# Side-chain replacements in a minibinder against an HTH IS408-type protein

The target is an HTH IS408-type domain-containing protein from a Clostridiales bacterium.

Target sequence: MSKVKEILRLKFDAGLSLRDIAASCNCGKSTVDDVLRRAQNAKISWPCDLNDKELLSLIYPPAEVRKVAAEPDLNYIFSEMKRKHVTLMLLWEEYKRDNPDGLMYTQFCERYRSFKKTNQISCILNIKPESQCR

Starting binder sequence: PDWISAVVDAFEAYQASGGKISKKEFRDSLKDVYSSFGLDYDEYFGADFDADELVDFFEYYYPDFVEARKRRQ

A model of the two together, with the target as the first chain:
């Protein structure tokens, strides 16, 4: 049984404290805390049917295990945001419907905010945009 | 009631508290809102979005959330 799996077993089956788990596994408390935090973030339930390799991959994903999210059509979004009652929430929902593996909501909003700043720099002489209040 | 109304209500309660609701308590309440509607909080904000960032995000994008609520009413 891997050290990661033993830490999880001691936490959820035996109910031990971080200090007691660390003593039992002969590792630091920070190591135990990091494993438990990563397991929570990965939404791993106990008991789990994962083998040691699968579990380690969820806890410590390789740096190259990331999806390239579909880039939002920022020109389209910029144009649509000029229309009355259009929201970033609405446009993100449309984007995610078409791109289920796409950006998180906060990432989508930040891409738009960055794009808007770049366009405002290109149009330095433009009057202040008023779309936020419409 | 929809989830956007619940989210807006949670943020407004946080602001009205005058600091009695902490930023962490606001984030925890927001996670509870998403869970109660069966939504995946991490699809919106991610696991690494801290409470300060979350409040800053809501302060900036509050008008968008209010408008989105109107569109769903």
């Amino acid at each position: 049984m891997s050290k990661v799996k033993e830490i999880l077993r001691l936490k959820f089956d035996a109910g031990l404290s971080l200090r007691d788990i660390a003593a039992s596994c002969n590792c630091g408390k920070s190591t135990v805390d990091d494993v438990l935090r990563r397991a929570q973030n990965a939404k791993i339930s106990w008991p789990c049917d994962l083998n040691d390799k699968e579990l380690l991959s969820l806890i410590y994903p390789p740096a190259e295990v990331r999806k390239v999210a579909a880039e939002p059509d920022l020109n389209y979004i910029f144009s649509e945001m000029k229309r009355k009652h259009v929201t970033l929430m609405l446009l993100w929902e449309e984007y995610k419907r078409d791109n289920p593996d796409g950006l998180m909501y906060t990432q989508f909003c930040e891409r738009y905010r960055s794009f808007k700043k770049t366009n405002q720099i290109s149009c330095i002489l433009n009057i202040k945009p008023e779309s936020q209040c419409r | 009631p929809d989830w956007i109304s619940a989210v807006v209500d949670a943020f407004e309660a946080y602001q009205a508290s005058g600091g009695k609701i902490s930023k962490k308590e606001f984030r925890d309440s927001l996670k509870d809102v998403y869970s109660s509607f069966g939504l995946d909080y991490d699809e919106y904000f991610g696991a690494d979005f801290d409470a300060d960032e979350l409040v800053d995000f809501f302060e900036y994008y509050y008008p968008d959330f209010v408008e989105a609520r109107k569109r769903r009413q």

All structures and binding effects described here are computed, not measured.

## Variant 1

Problem: How does the starting binder, the first template, respond to Tyr44Val in helix 3 and Glu67Leu in helix 4?

Solution: The pair is predicted to be strongly deleterious, and no reliable complex emerges. Tyr44 normally rests against target Trp92 and Tyr105, with backbone hydrogen bonds to Tyr105 and Thr106. Glu67 hydrogen-bonds to target His85. Valine lacks the ring's reach and leucine cannot form that side-chain bond, so either could be responsible.

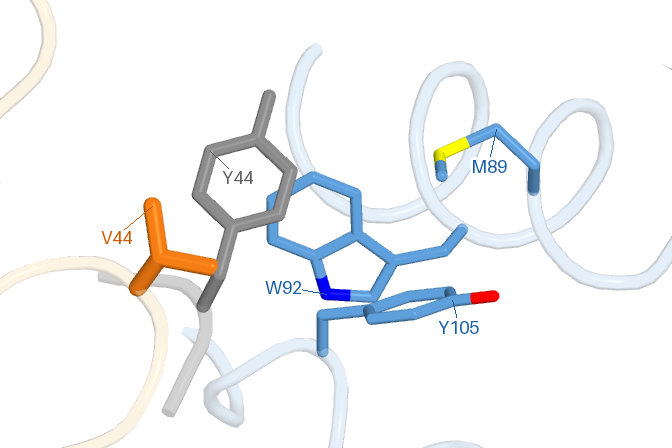
Tyr44Val on the template's pose near target Met89, Trp92 and Tyr105, with the old side chain gray, the new orange and target residues blue. The close-ups each come from a single predicted structure, whose polar contacts are dashed; the text goes by what most predictions agree on, which may be fewer bonds.

## Variant 2

Problem: What follows from the loop replacement Ala47Ile together with Phe65Tyr in helix 4?

Solution: A strongly deleterious effect is predicted, with the binder's placement uncertain. Ala47 has no lasting target contact, whereas Phe65 lies against target Met89 and Tyr105. An added hydroxyl may suit that hydrophobic patch poorly, though isoleucine could also disturb the loop.

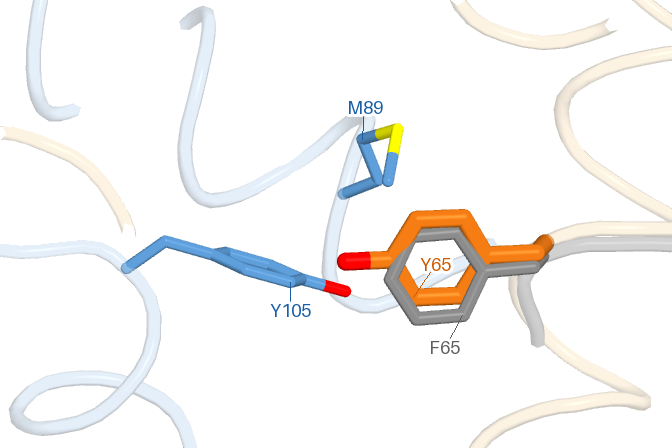
Phe65Tyr beside target Met89 and Tyr105.

## Variant 3

Problem: What do Pro1Ser at the N-terminus and Tyr61Phe in helix 4 do?

Solution: Together they are predicted to be beneficial, and this variant becomes the template. Residue 1 makes no steady contact in either form. Phe61 gives up tyrosine's hydrogen bond to the backbone of target Cys109, keeps the packing against Leu88 and Cys109, and adds Arg113. Nonpolar packing may matter more here than the hydroxyl, although serine's share is unknown.

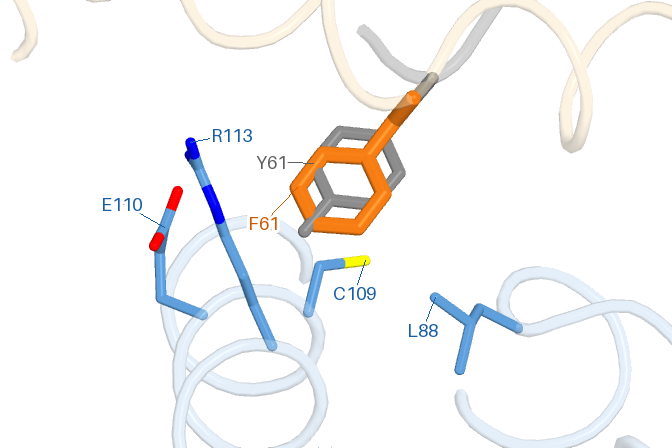
Tyr61Phe among target Leu88, Cys109, Glu110 and Arg113.

## Variant 4

Problem: How does the template fare with Gly46Glu in a loop and Ala68Gly in helix 4?

Solution: The prediction is deleterious, so neither is kept. Where Gly46 only grazes target Met104, glutamate packs against it and hydrogen-bonds to Gln107. However, Gly68 loses most of alanine's contact with target Thr87 and Met89. That loss, or glycine's tendency to loosen helices, may outweigh the new bond.

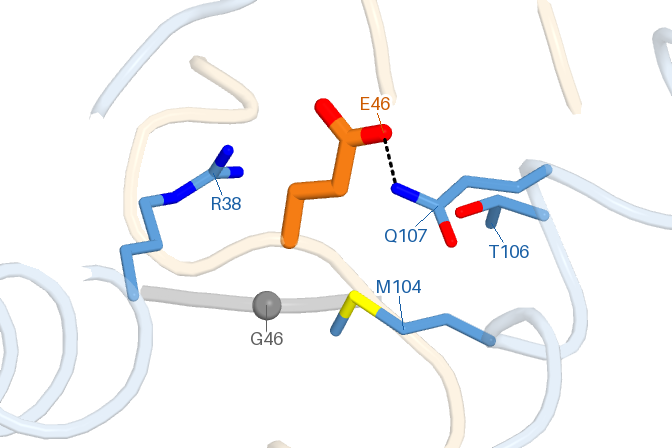
Gly46Glu near target Met104, Thr106 and Gln107, with the old binder overlaid on the new pose.

## Variant 5

Problem: What is the effect of Asp64Glu and Ala68Ser, both in helix 4?

Solution: These replacements are predicted to be strongly deleterious. Asp64 hydrogen-bonds to the backbone of target Leu88 and Met89, whereas Glu64 merely packs on Leu88. Ser68 only brushes target Thr87 and Met89. Glutamate keeps the charge, but its extra methylene probably carries the carboxylate out of bonding position.

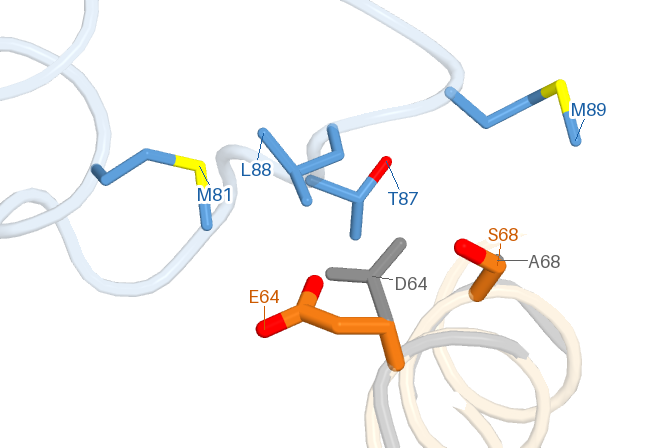
Asp64Glu and Ala68Ser near target Thr87, Leu88 and Met89, with the old binder overlaid on the new pose.

## Variant 6

Problem: How does helix 4 respond to Phe57Tyr plus Glu67Asp?

Solution: The outcome is predicted to be strongly deleterious, with no dependable binding arrangement. Phe57 sits against target Tyr105, Thr106 and Cys109, where a hydroxyl might not fit. The shorter Asp67 might also fall short of target His85.

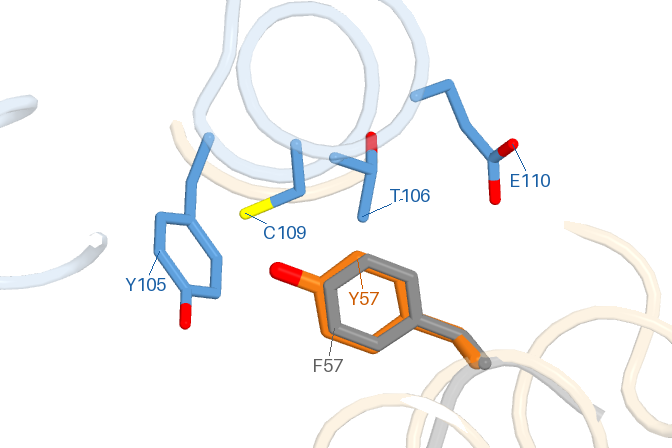
Phe57Tyr on the template's pose near target Tyr105, Thr106 and Cys109.

## Variant 7

Problem: What happens with Phe49Trp in a loop and Tyr60His in helix 4?

Solution: This aromatic exchange is predicted to be strongly deleterious. Residue 49 still touches target Thr106, and residue 60 still touches target Arg113. The contacts do not explain the decline.

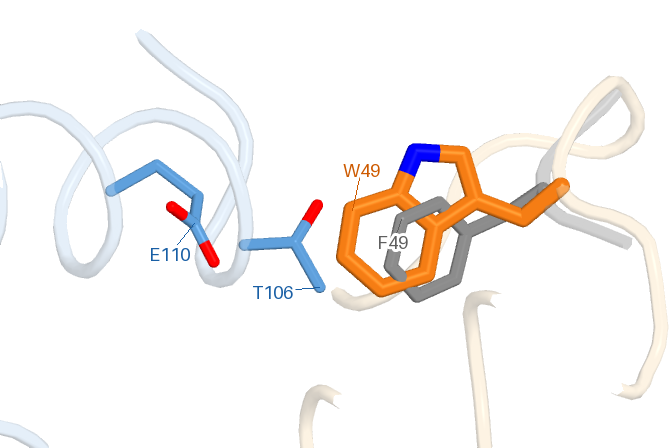
Phe49Trp near target Thr106 and Glu110, with the old binder overlaid on the new pose.

## Variant 8

Problem: What comes of Phe61Tyr and Arg71Ala in helix 4?

Solution: The combination is predicted to be about neutral, and the template stands. Tyr61 loses the packing on target Arg113 but hydrogen-bonds to Glu110 and the Cys109 backbone. Ala71 gives up arginine's contacts with target His85 and Leu90, including a bond to the His85 backbone. Arg71 thus seems dispensable here, though gains and losses may cancel.

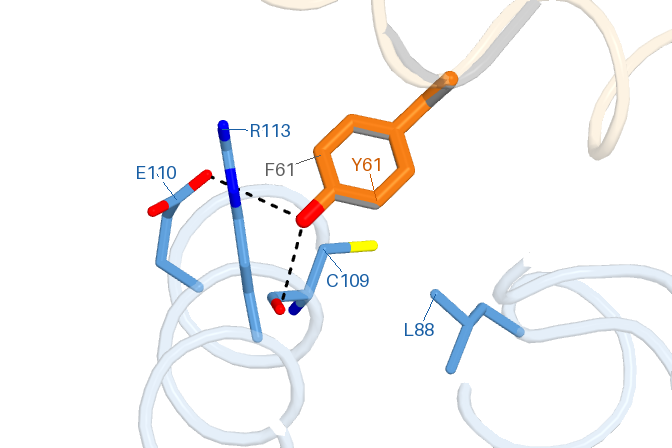
Phe61Tyr among target Leu88, Cys109, Glu110 and Arg113, with the old binder overlaid on the new pose.

## Variant 9

Problem: How do Tyr44Leu in helix 3 and Arg71Asn in helix 4 affect the design?

Solution: They are predicted to be strongly deleterious, leaving the complex poorly defined. The template's Tyr44 spans target Met89, Trp92 and Tyr105, while Arg71 reaches His85 and Leu90. Since variant 8 tolerates losing the arginine, suspicion falls on leucine, which, like valine, lacks a flat aromatic face.

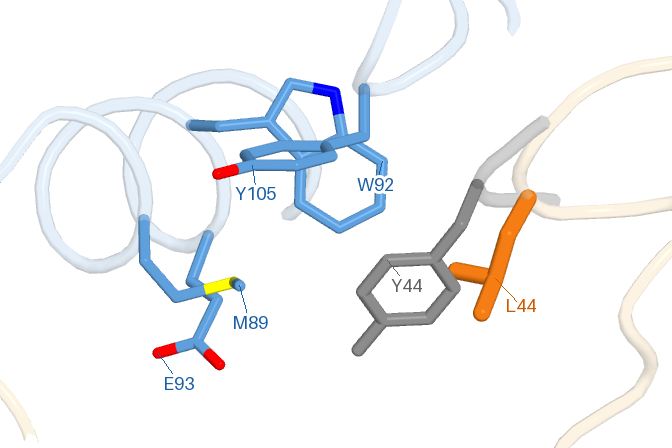
Tyr44Leu on the template's pose near target Met89, Trp92 and Tyr105.

## Variant 10

Problem: What results from Phe45Asn in helix 3 with Arg71Leu in helix 4?

Solution: Predictions rate the pair as strongly deleterious and give no trustworthy pose. Phe45 packs on target Thr106, a contact that small, polar asparagine may be unable to supply. Leucine also cannot reproduce Arg71's bond to target His85, though neither can the tolerated alanine.

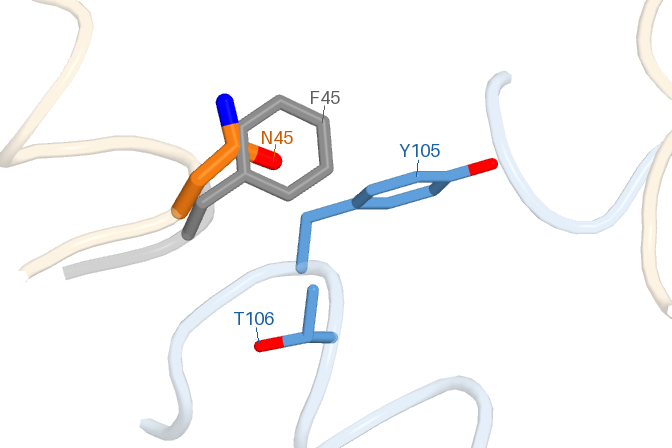
Phe45Asn on the template's pose near target Tyr105 and Thr106.

## Variant 11

Problem: What do Phe61Gln and Arg71Lys in helix 4 bring?

Solution: The predicted effect is strongly deleterious. Gln61 retains target Cys109 but loses Leu88 and Arg113. Lys71 preserves the interactions with target His85, dropping only Leu90. The missing ring at 61 is therefore the likelier cause.

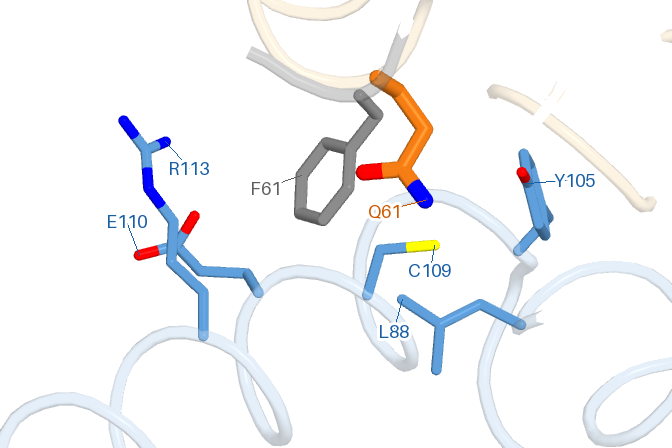
Phe61Gln among target Leu88, Cys109 and Arg113.

## Variant 12

Problem: How does the template fare with Gly38Asp in a loop and Ala68Tyr in helix 4?

Solution: This variant is predicted to be beneficial and becomes the template. Residue 38 has no stable target contact before or after. Tyr68 keeps alanine's partners, target Thr87 and Met89, extends to Leu90 and Glu93, and hydrogen-bonds to Glu93. Binder Arg72 meanwhile loses its salt bridge to that glutamate. The broader packing plausibly repays this loss, although Asp38 may contribute indirectly.

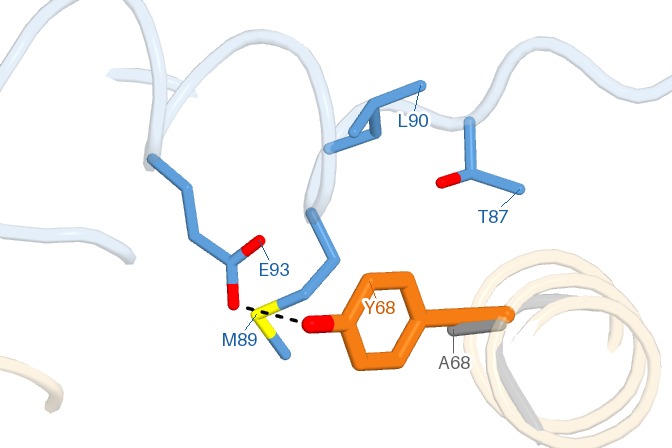
Ala68Tyr near target Thr87, Met89, Leu90 and Glu93, with the old binder overlaid on the new pose.

## Variant 13

Problem: What follows from Phe65Ser and Tyr68Glu in helix 4?

Solution: Both together are predicted to be strongly deleterious, with no convincing complex. They remove two rings that contact target Met89, one of which, Phe65, also meets Tyr105. Glu68 may additionally repel target Glu93, tyrosine's hydrogen-bond partner.

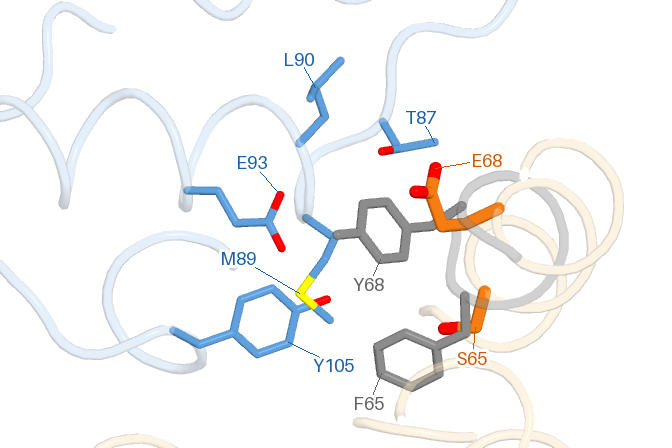
Phe65Ser and Tyr68Glu on the template's pose near target Met89, Glu93 and Tyr105.

## Variant 14

Problem: What is the effect of Ile4Asn in helix 1 and Glu67Gln in helix 4?

Solution: A strongly deleterious result is predicted, and the binder shifts on the target. Asn4 loses isoleucine's faint contact with target Met89. Gln67 loses glutamate's packing on target Thr87 and His85 and its bond to His85. The negative charge may matter, or polar asparagine may unsettle the binder's own fold.

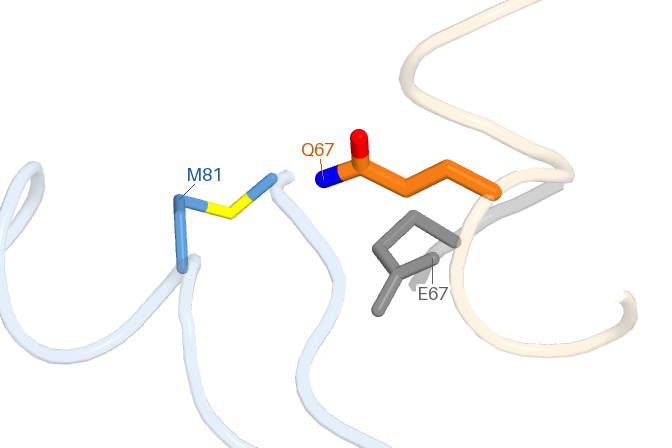
Glu67Gln near target Met81, with the old binder overlaid on the new pose.

## Variant 15

Problem: How does helix 4 respond to Phe61Asp with Tyr68Asn?

Solution: The replacements are predicted to be strongly deleterious. Asp61 trades ring packing for a salt bridge with target Arg113 and a hydrogen bond to Tyr105. Asn68 bonds to target Thr87 and still touches Met89, but loses Leu90 and Glu93. Elsewhere, binder Asp64 gains a bond to target Tyr105, while Tyr44 and Glu67 lose packing on target Met89 and His85, respectively. The added polar contacts apparently cannot substitute for aromatic surface.

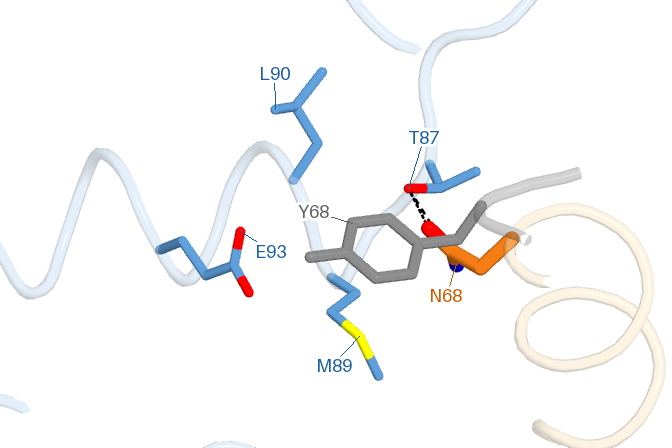
Tyr68Asn near target Thr87, Met89, Leu90 and Glu93.

## Variant 16

Problem: What happens with Asp64Met and Tyr68Thr in helix 4?

Solution: Strongly deleterious is the predicted outcome, and the pose is unreliable. Methionine cannot reproduce Asp64's bonds to the backbone of target Leu88 and Met89. Threonine is probably too short to reach target Glu93. Either loss could account for the result.

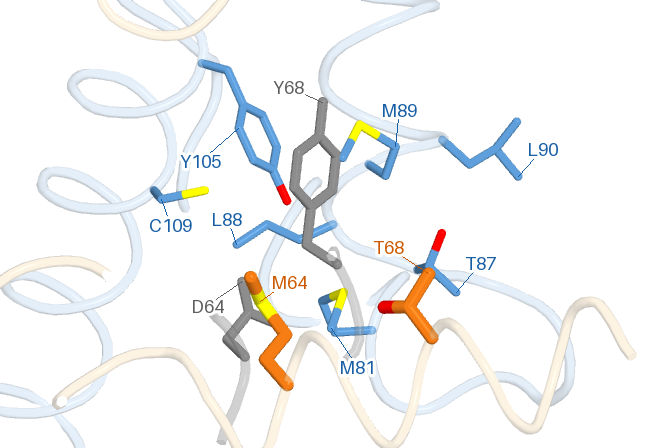
Asp64Met and Tyr68Thr on the template's pose near target Thr87, Leu88, Met89 and Leu90.

## What the target asks of a binder

Variant 12 is the best design, carrying Pro1Ser, Gly38Asp, Tyr61Phe and Ala68Tyr. It is predicted to be far better than the starting binder, with a confidently modelled interface.

Final binder sequence: SDWISAVVDAFEAYQASGGKISKKEFRDSLKDVYSSFDLDYDEYFGADFDADELVDFFEYFYPDFVEYRKRRQ

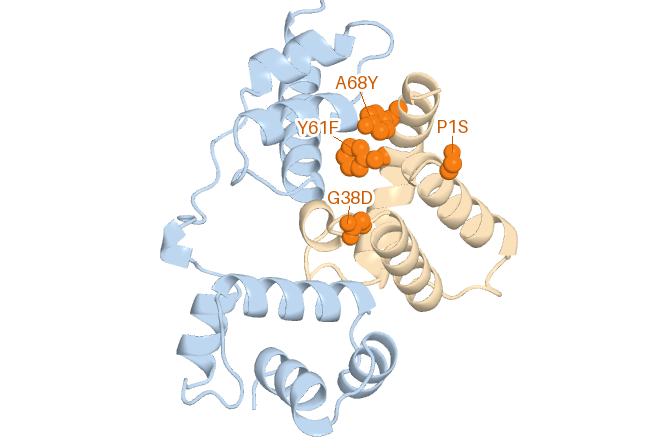
The final complex, with the target pale blue, the binder pale orange and side chains that differ from the start as orange spheres.

Because replacements come in pairs, individual preferences remain inferences. The predictions favor an aromatic binder face: Tyr44 against target Met89, Trp92 and Tyr105; Phe45 against Thr106; Phe57 and Phe61 around Cys109; and Phe65 and Tyr68 over Met89, with Tyr68 also bonding to Glu93. Keeping binder Phe49 and Tyr60 is favored too, for unclear reasons.

The favored polar anchors are binder Asp64 at the backbone of target Leu88 and Met89, and binder Glu67 at target His85. Binder Glu43 adds a salt bridge to target Lys96, though it is never varied, while position 71 can tolerate alanine.

The predictions argue against exchanging interface rings for small, aliphatic or polar side chains, adding hydroxyls at 57 or 65, or altering the length or charge of the acids at 64 and 67. New hydrogen bonds appear most useful when the surrounding packing is preserved.